# Mutations in a minibinder against peptide deformylase

The binder covered a helix near the C-terminus of peptide deformylase, together with the end of the loop leading into it. This surface began with a serine, a proline and a leucine and continued into a polar stretch rich in lysine, arginine and glutamine.

Target sequence: MSVLQVLHIPDERLRKVAKPVEEVNAEIQRIVDDMFETMYAEEGIGLAATQVDIHQRIIVIDVSENRDERLVLINPELLEKSGETGIEEGCLSIPEQRALVPRAEKVKIRALDRDGKPFELEADGLLAICIQHEMDHLVGKLFMDYLSPLKQQRIRQKVEKLDRLKARA

Starting sequence of the 70-residue minibinder: QMSHEEYIERYFPDDADYFLEYLNGDDLDEFIEYFGAQDFEELAAAGDKDGEYLYTFYKFIKQYKEEQNQ

Computed backbone of the complex, before any changes:
């Protein structure tokens, strides 16, 4: 399996709306495994398929300290949310930028696992924030979208400069 | 008469901290050039509220820079 290329802003593919997975088959399972490898290589705690130019409703998460608690969300649905919280969030598609984003403190979701079996999950803390962040990607929404127009433009400027400098190296 | 800081806090309250950074930073010219290359004036003329906000901010920063060169 391989490390996939992570898209960066302002790539328009980040704005595409993902389609539901019709069947969790071996191809979907390979995508999941590639996404974990990509997420770990990039040192992230979550990744949505949209970020690697795959427009299906697939999320991988590992918020554990030891990087050994894999969570797969296929066709995730938000059932309930409550409370208000926020941390400074980062995103592999918005390199080196962080911002405080308002999120629900607790969420209840329904999804399929890597074997296509349905499950429900109640989450709080970092996991709840991560789930909401990754589900936004599936509808083409980024954490910077919650910020003022000025902060969004500054983030674009900084990421463009970073990518320009890396391309010259 | 209003100081530049008071003006920013009044008209750009959600971004006052970022503006103060630009006033004291080395990248003010780079910021002005980047903002000037965007289509904010065109968006503002079309009635886009975000374009109006960004274009107004751009004009203010540009004028501030001009006044520093007196």
């Amino acid at each position: 399996m391989s490390v996939l290329q992570v898209l960066h802003i302002p790539d328009e593919r980040l704005r595409k709306v993902a389609k539901p997975v019709e069947e969790v088959n071996a191809e979907i399972q390979r995508i999941v495994d590639d996404m974990f490898e990509t997420m770990y290589a990039e040192e992230g705690i979550g990744l949505a398929a949209t970020q690697v130019d795959i427009h299906q409703r697939i999320i991988v998460i590992d918020v554990s300290e030891n990087r050994d608690e894999r969570l797969v969300l296929i066709n995730p649905e938000l059932l309930e949310k409550s409370g208000e919280t926020g941390i400074e969030e980062g995103c592999l598609s918005i390199p080196e930028q962080r911002a405080l984003v308002p999120r629900a403190e607790k969420v209840k979701i329904r999804a399929l696992d890597r074997d296509g079996k349905p499950f429900e999950l109640e989450a709080d803390g970092l996991l709840a924030i991560c789930i909401q962040h990754e589900m936004d990607h599936l509808v083409g929404k980024l954490f910077m979208d919650y910020l003022s127009p000025l902060k969004q433009q500054r983030i674009r400027q900084k990421v463009e400069k970073l990518d320009r400098l890396k391309a010259r190296a | 008469q209003m100081s530049h800081e008071e003006y920013i806090e009044r008209y750009f309250p959600d971004d006052a901290d970022y503006f103060l950074e630009y006033l004291n930073g080395d990248d003010l010219d780079e910021f002005i050039e980047y903002f000037g290359a965007q289509d904010f004036e065109e968006l503002a003329a079309a009635g886009d509220k975000d374009g109006e906000y960004l274009y107004t901010f751009y004009k203010f920063i540009k004028q501030y820079k001009e006044e520093q060169n007196q």

All structures and mutation effects were predicted by computer, and none was measured. Each round altered the parent sequence, meaning the best design up to that point. Below, residues numbered 70 or lower belong to the binder, and those numbered 148 or higher to the target.

## 1. Tryptophan in place of Asp50

With tryptophan in place of Asp50, predicted affinity fell sharply. The aspartate, in the binder's fifth helix, had rested against target Pro149, whereas the variant could not be placed reliably on the target. The large indole ring may have found no room beside the proline.

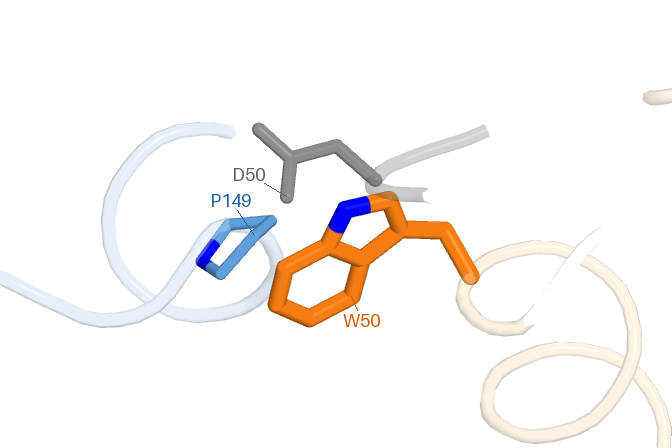
Tryptophan (new side chain, orange) in place of binder Asp50 (old side chain, gray), with target Pro149 in blue. In every panel, a dashed line is a polar contact in that particular model; the description keeps to bonds found in a majority of the models.

## 2. Tryptophan in place of Asp15

Tryptophan in place of Asp15 made the modelled interaction much weaker. From a binder loop, the aspartate had hydrogen-bonded to target Ser148 and lain against Leu150. No dependable complex emerged for the variant, plausibly because tryptophan added bulk and lacked a side-chain oxygen to accept the serine's hydrogen bond.

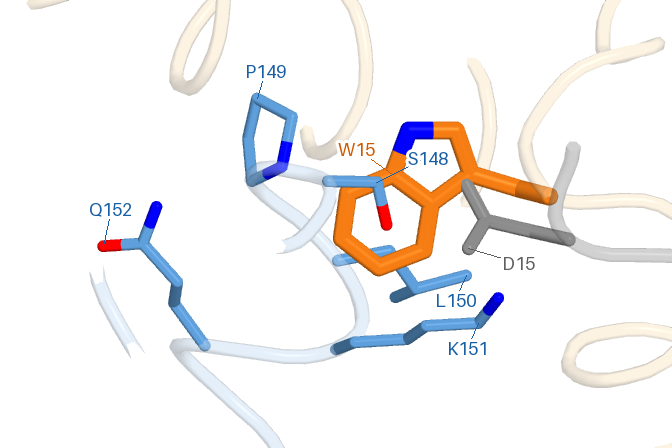
Tryptophan in place of Asp15, overlaid on the parent's pose, with target residues Ser148 to Gln152.

## 3. Valine in place of Phe31

Predicted affinity rose with valine in place of Phe31, and the mutation was carried forward. The phenylalanine, in the third helix, had pressed against target Leu150, while valine only grazed Arg154 and Gln157. Elsewhere, binder Glu21 gained a salt bridge to Lys158. Since valine itself made so little contact, the benefit may have come from reduced crowding around Leu150.

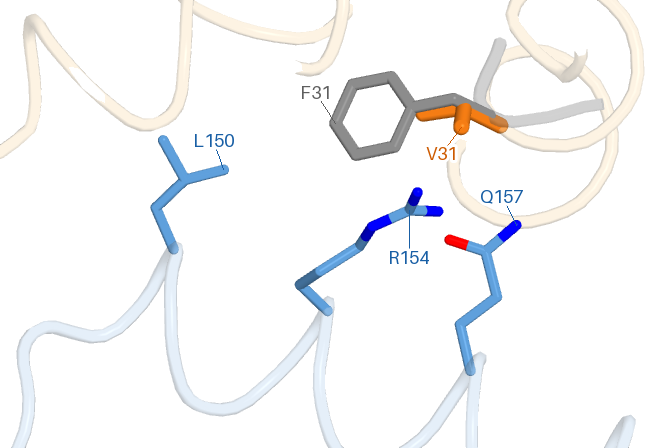
Valine in place of Phe31, with target Leu150, Arg154 and Gln157.

## 4. Histidine in place of Asp15

Histidine in place of Asp15 caused a large decrease in predicted affinity. In the parent sequence, the aspartate formed a salt bridge with target Lys151 in addition to its contacts with Ser148 and Leu150. The variant had no well-defined binding position, suggesting that a larger, mostly neutral ring was a poor substitute for the compact carboxylate.

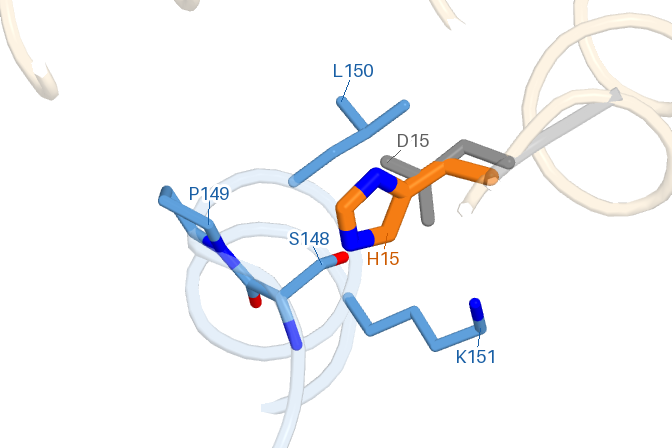
Histidine in place of Asp15, overlaid on the parent's pose, with target residues Ser148 to Lys151.

## 5. Valine in place of Phe19

The modelled interaction got stronger with valine in place of Phe19, and this variant became the parent sequence. The second-helix phenylalanine had leaned on target Leu150, which valine scarcely reached. Binder Tyr18 now met that leucine, and Tyr22 formed hydrogen bonds to the backbone of Leu150 and Arg154.

The gain came despite the loss of Asp14's backbone hydrogen bond to Lys151 and of the Asp15–Lys151 and Glu21–Lys158 salt bridges. Removing the ring perhaps let neighbouring side chains settle more favorably against the target.

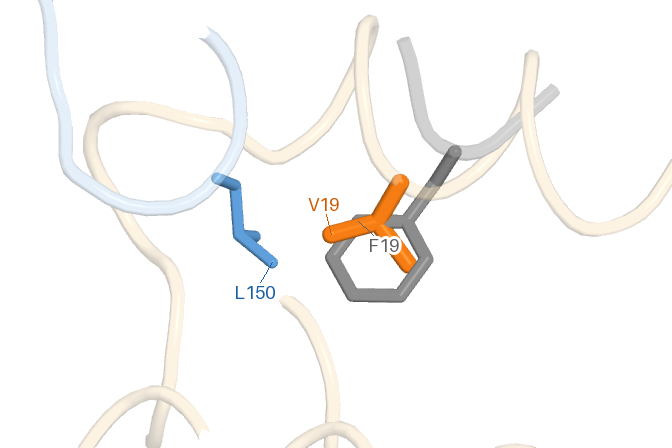
Valine in place of Phe19, with target Leu150.

## 6. Phenylalanine in place of Leu54

Phenylalanine in place of Leu54 was expected to hurt binding. Both side chains reached from the fifth helix to target Pro149, Leu150 and Gln153. However, binder Tyr18 exchanged its contacts with Leu150 and Arg154 for one with Ser148, and Tyr34 no longer lay against Gln153. The larger ring appeared to disturb the fit elsewhere in the interface.

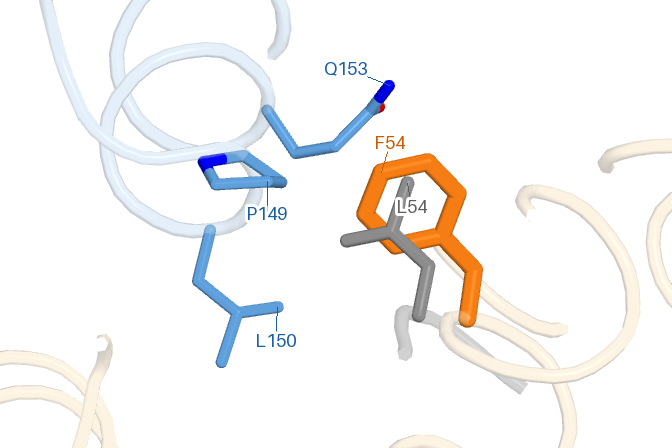
Phenylalanine in place of Leu54, with target Pro149, Leu150 and Gln153.

## 7. Tyrosine in place of Phe40

With tyrosine in place of Phe40, predicted affinity decreased. The ring, in the fourth helix, stayed against target Gln153, and its new hydroxyl hydrogen-bonded to that residue. Binder Tyr34 meanwhile lost both its hydrogen bond and its packing with the same glutamine, and Tyr18 lost contact with Leu150. The added bond thus seemed to come at the expense of existing interactions.

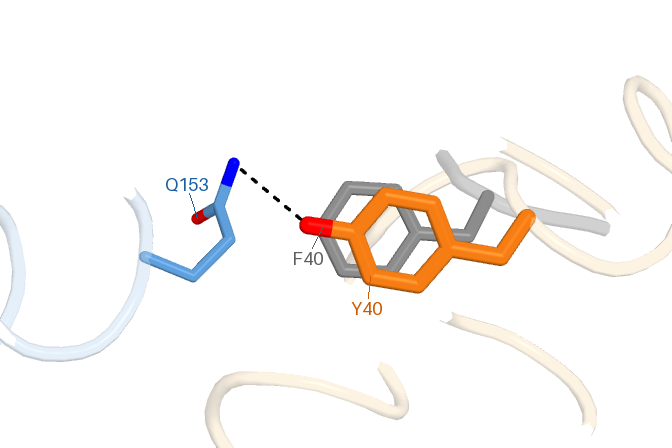
Tyrosine in place of Phe40, with target Gln153.

## 8. Isoleucine in place of Tyr53

Isoleucine in place of Tyr53 greatly weakened the modelled interaction. The fifth-helix tyrosine had covered target Pro149 and Leu150, and without it the binder's placement became uncertain. Aromatic rings often stack well on proline, and a shorter, branched side chain probably could not supply the same flat surface.

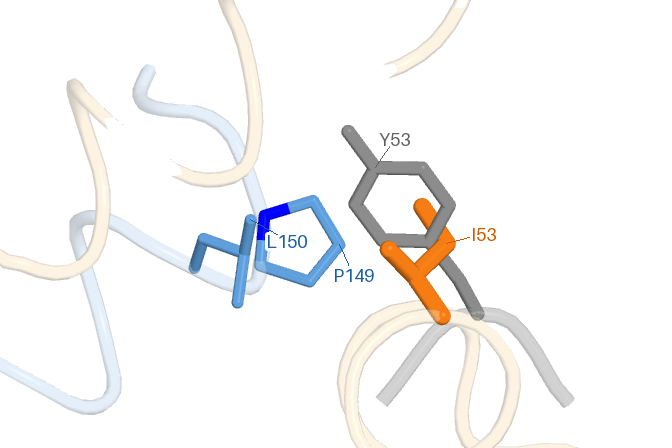
Isoleucine in place of Tyr53, overlaid on the parent's pose, with target Pro149 and Leu150.

## 9. Leucine in place of Phe57

Predicted affinity fell steeply with leucine in place of Phe57. This fifth-helix position still touched target Leu150, but binder Tyr22 lost its hydrogen bond to that residue's backbone. A restored Asp15–Lys151 salt bridge and new contacts between Tyr34 and target Glu160 did not compensate. These changes did not readily explain so large a loss, although leucine may have enclosed Leu150 less completely than the ring had.

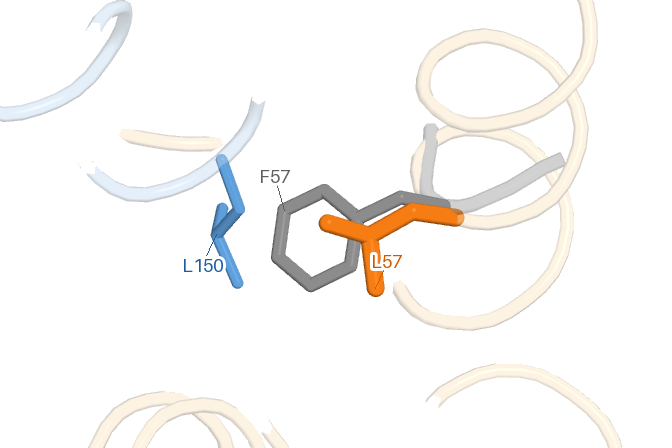
Leucine in place of Phe57, with target Leu150.

## 10. Isoleucine in place of Tyr22

Isoleucine in place of Tyr22 increased predicted affinity and joined Val19 and Val31 in the parent sequence. The second-helix tyrosine had lain against target Leu150 and Arg154 and hydrogen-bonded to their backbone, whereas isoleucine only brushed them.

Binder Asp15 regained its salt bridge to Lys151 and Glu30 gained a backbone hydrogen bond to Gln157, while Tyr34 lost its contacts with Gln153. The smaller residue may have allowed a better overall fit that outweighed the lost bonds.

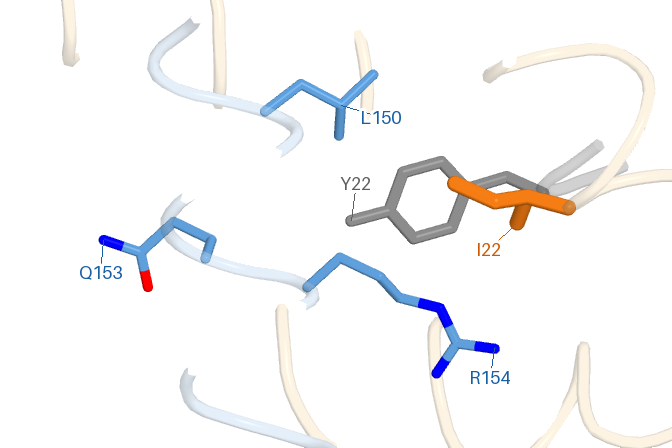
Isoleucine in place of Tyr22, with target Leu150, Gln153 and Arg154.

## 11. Tyrosine in place of Asp14

Tyrosine in place of Asp14 left predicted affinity about the same, and the parent sequence was retained. Either residue at this loop position made only glancing contact with target Lys151, which probably explained why a marked change in size and charge mattered so little.

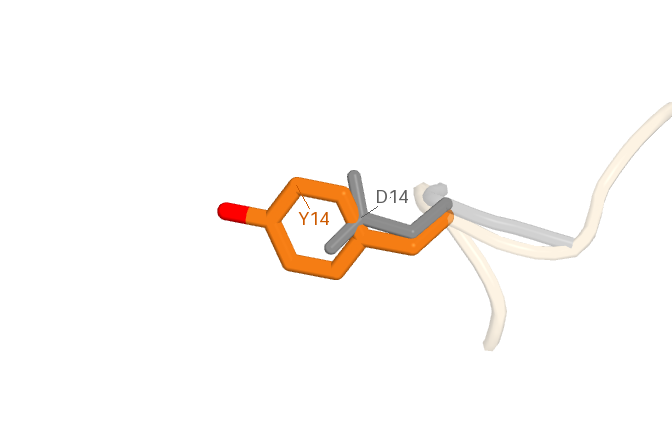
Tyrosine in place of Asp14, with no target residue near enough to be drawn.

## 12. Asparagine in place of Leu54

The modelled interaction was essentially unchanged by asparagine in place of Leu54, and the mutation was not kept. Of leucine's packing against target Pro149, Leu150 and Gln153, asparagine preserved only the first, but it hydrogen-bonded to the backbone of Pro149 and Leu150. Binder Tyr53 also gained contact with Leu150. An amide of roughly leucine's size and shape apparently made up for lost packing with polar bonds.

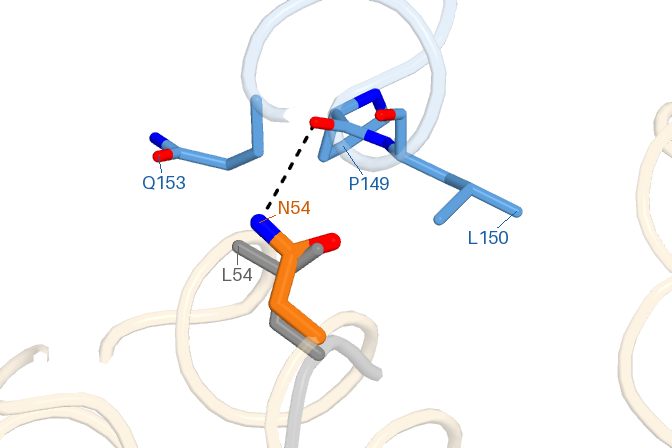
Asparagine in place of Leu54, with target Pro149, Leu150 and Gln153.

## 13. Aspartate in place of Tyr18

With aspartate in place of Tyr18, predicted affinity held steady, so the parent sequence stayed as it was. The second-helix tyrosine had spanned target Leu150, Lys151 and Arg154. Aspartate touched only Lys151 but formed a salt bridge with it, and binder Asp14 gained a backbone hydrogen bond to the same lysine. Charge pairing seemed to offset the smaller contact surface.

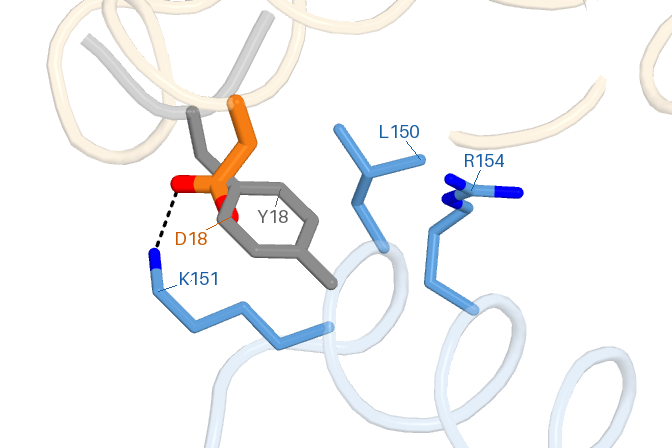
Aspartate in place of Tyr18, with target Leu150, Lys151 and Arg154.

## 14. Aspartate in place of Tyr34

Aspartate in place of Tyr34 was expected neither to help nor to hurt, and was not carried forward. This third-helix position remained against target Gln157. Binder Asp26 took over from Asp27 in a salt bridge with Arg154, Phe35 gained contacts with Arg154 and Gln157, and Glu30 lost its backbone hydrogen bond to Gln157. These exchanges appeared to balance out.

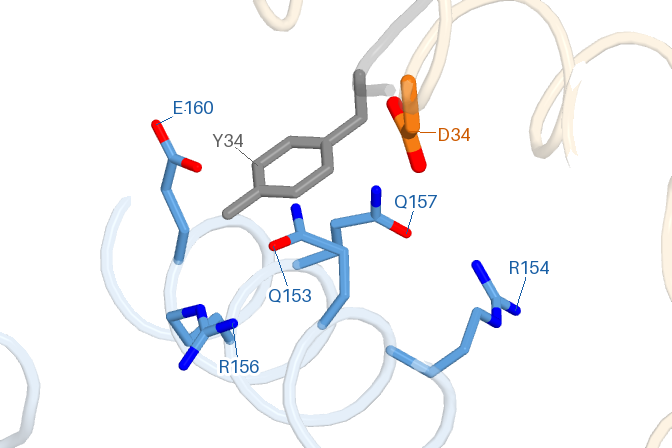
Aspartate in place of Tyr34, with target Gln153, Arg154, Arg156, Gln157 and Glu160.

## 15. Isoleucine in place of Leu54

The modelled interaction got weaker with isoleucine in place of Leu54. Contact with target Pro149 persisted, but those with Leu150 and Gln153 disappeared. Isoleucine branches closer to the backbone than leucine, which probably spoiled the fit, and unlike asparagine it had no side-chain hydrogen bonds to offer in return.

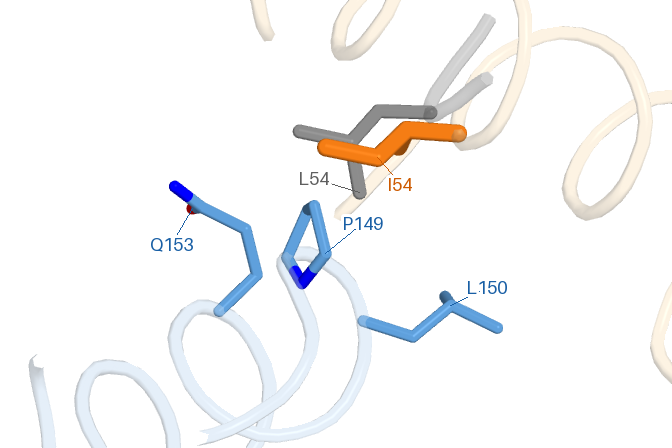
Isoleucine in place of Leu54, with target Pro149, Leu150 and Gln153.

## 16. Glutamate in place of Asp50

Glutamate in place of Asp50 made no appreciable difference to predicted affinity, and aspartate was retained. Both acids rested against target Pro149. A flexible side chain of the same charge and one extra methylene seemed to fit where the bulky tryptophan of round 1 had not.

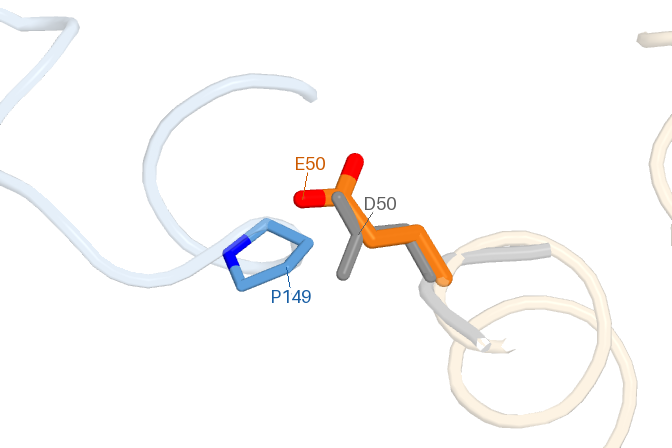
Glutamate in place of Asp50, with target Pro149.

## 17. Asparagine in place of Asp15

Predicted affinity decreased with asparagine in place of Asp15. The amide preserved the hydrogen bond to target Ser148 and the contact with Leu150, but the salt bridge to Lys151 was gone. Because the two side chains are nearly identical in shape, this round pointed to a contribution from the negative charge itself.

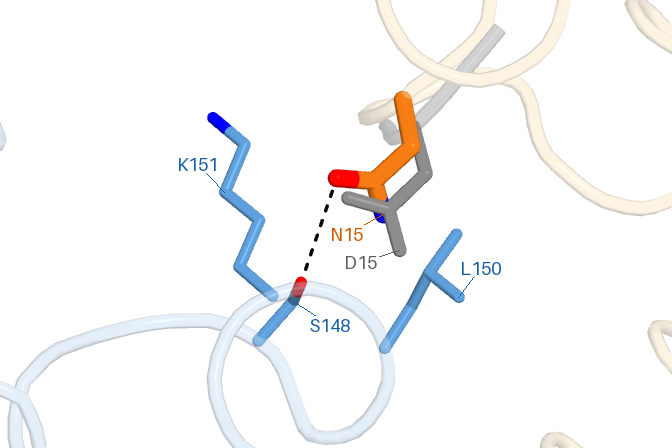
Asparagine in place of Asp15, with target Ser148, Leu150 and Lys151.

## 18. Serine in place of Asp15

Serine in place of Asp15 was expected to hurt binding severely. Where aspartate had engaged target Ser148, Leu150 and Lys151, serine made no consistent contact, and the binder shifted on the target. Binder Tyr18 came away from Leu150 and Arg154, and Glu30 lost its backbone hydrogen bond to Gln157. Short and uncharged, serine was probably unable to anchor the loop.

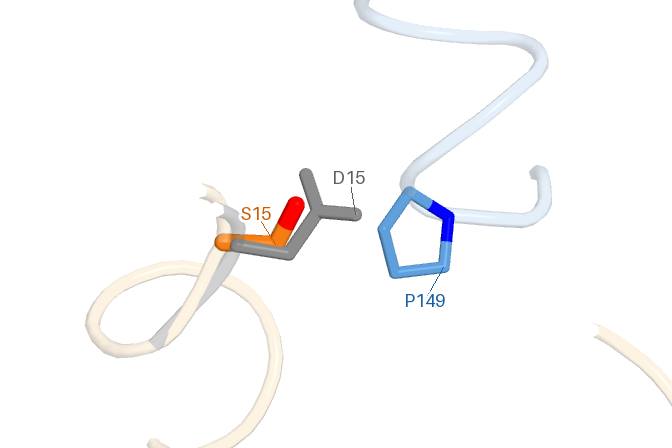
Serine in place of Asp15, with the parent binder overlaid on the variant's pose and target Pro149 drawn.

## 19. Serine in place of Leu54

With serine in place of Leu54, the modelled interaction became far weaker. Leucine had bridged target Pro149, Leu150 and Gln153, but the variant yielded no trustworthy arrangement of the two proteins. Since asparagine had been tolerated, polarity alone was an unlikely cause. Serine may have been too small either to fill the space or to reach the target backbone.

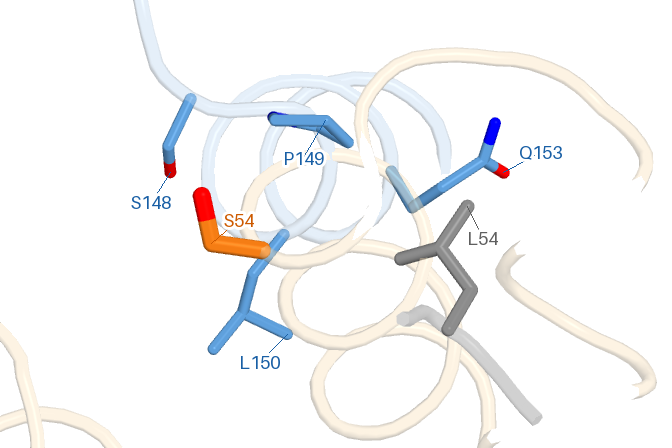
Serine in place of Leu54, overlaid on the parent's pose, with target Ser148, Pro149, Leu150 and Gln153.

## The final design

The best design was the parent sequence established in round 10, with valine in place of Phe19, isoleucine in place of Tyr22 and valine in place of Phe31. Its predicted affinity was far higher than that of the starting design, and its interface was modelled with confidence.

Final sequence: QMSHEEYIERYFPDDADYVLEILNGDDLDEVIEYFGAQDFEELAAAGDKDGEYLYTFYKFIKQYKEEQNQ

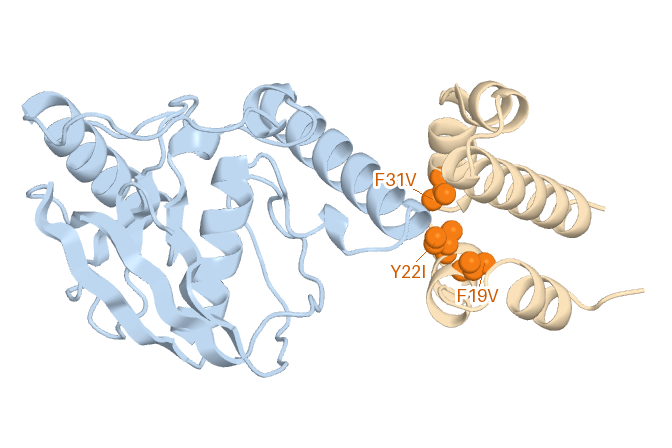
The whole final complex, with the target in pale blue, the binder in pale orange and the side chains that differ from the start as orange spheres.

## What the predictions favored

The predictions favored a close but uncrowded fit around target Pro149 and Leu150. On the binder's fifth helix, this meant aromatic rings at positions 53 and 57 and aspartate or glutamate, rather than tryptophan, at 50. Position 54 was best served by leucine or by an asparagine bonding to the target backbone, while phenylalanine, isoleucine and especially serine were disfavored. At positions 19, 22 and 31, smaller branched aliphatic residues were preferred to aromatic ones, even though they touched the target less.

Among polar contacts, the clearest preference was for aspartate at binder position 15, where it paired with both Ser148 and Lys151. Removing its charge lowered predicted affinity, and changing its size as well lowered it much further. Beside target Gln153, phenylalanine was preferred to tyrosine at position 40. Binder Phe35 and the Asp27–Arg154 and Glu30–Lys161 salt bridges also formed part of the interface but were not tested directly, while positions 14, 18 and 34 each tolerated the one mutation tried. Overall, the predictions favored preserving Asp15 and the fifth-helix contacts while avoiding aromatic bulk at positions 19, 22 and 31.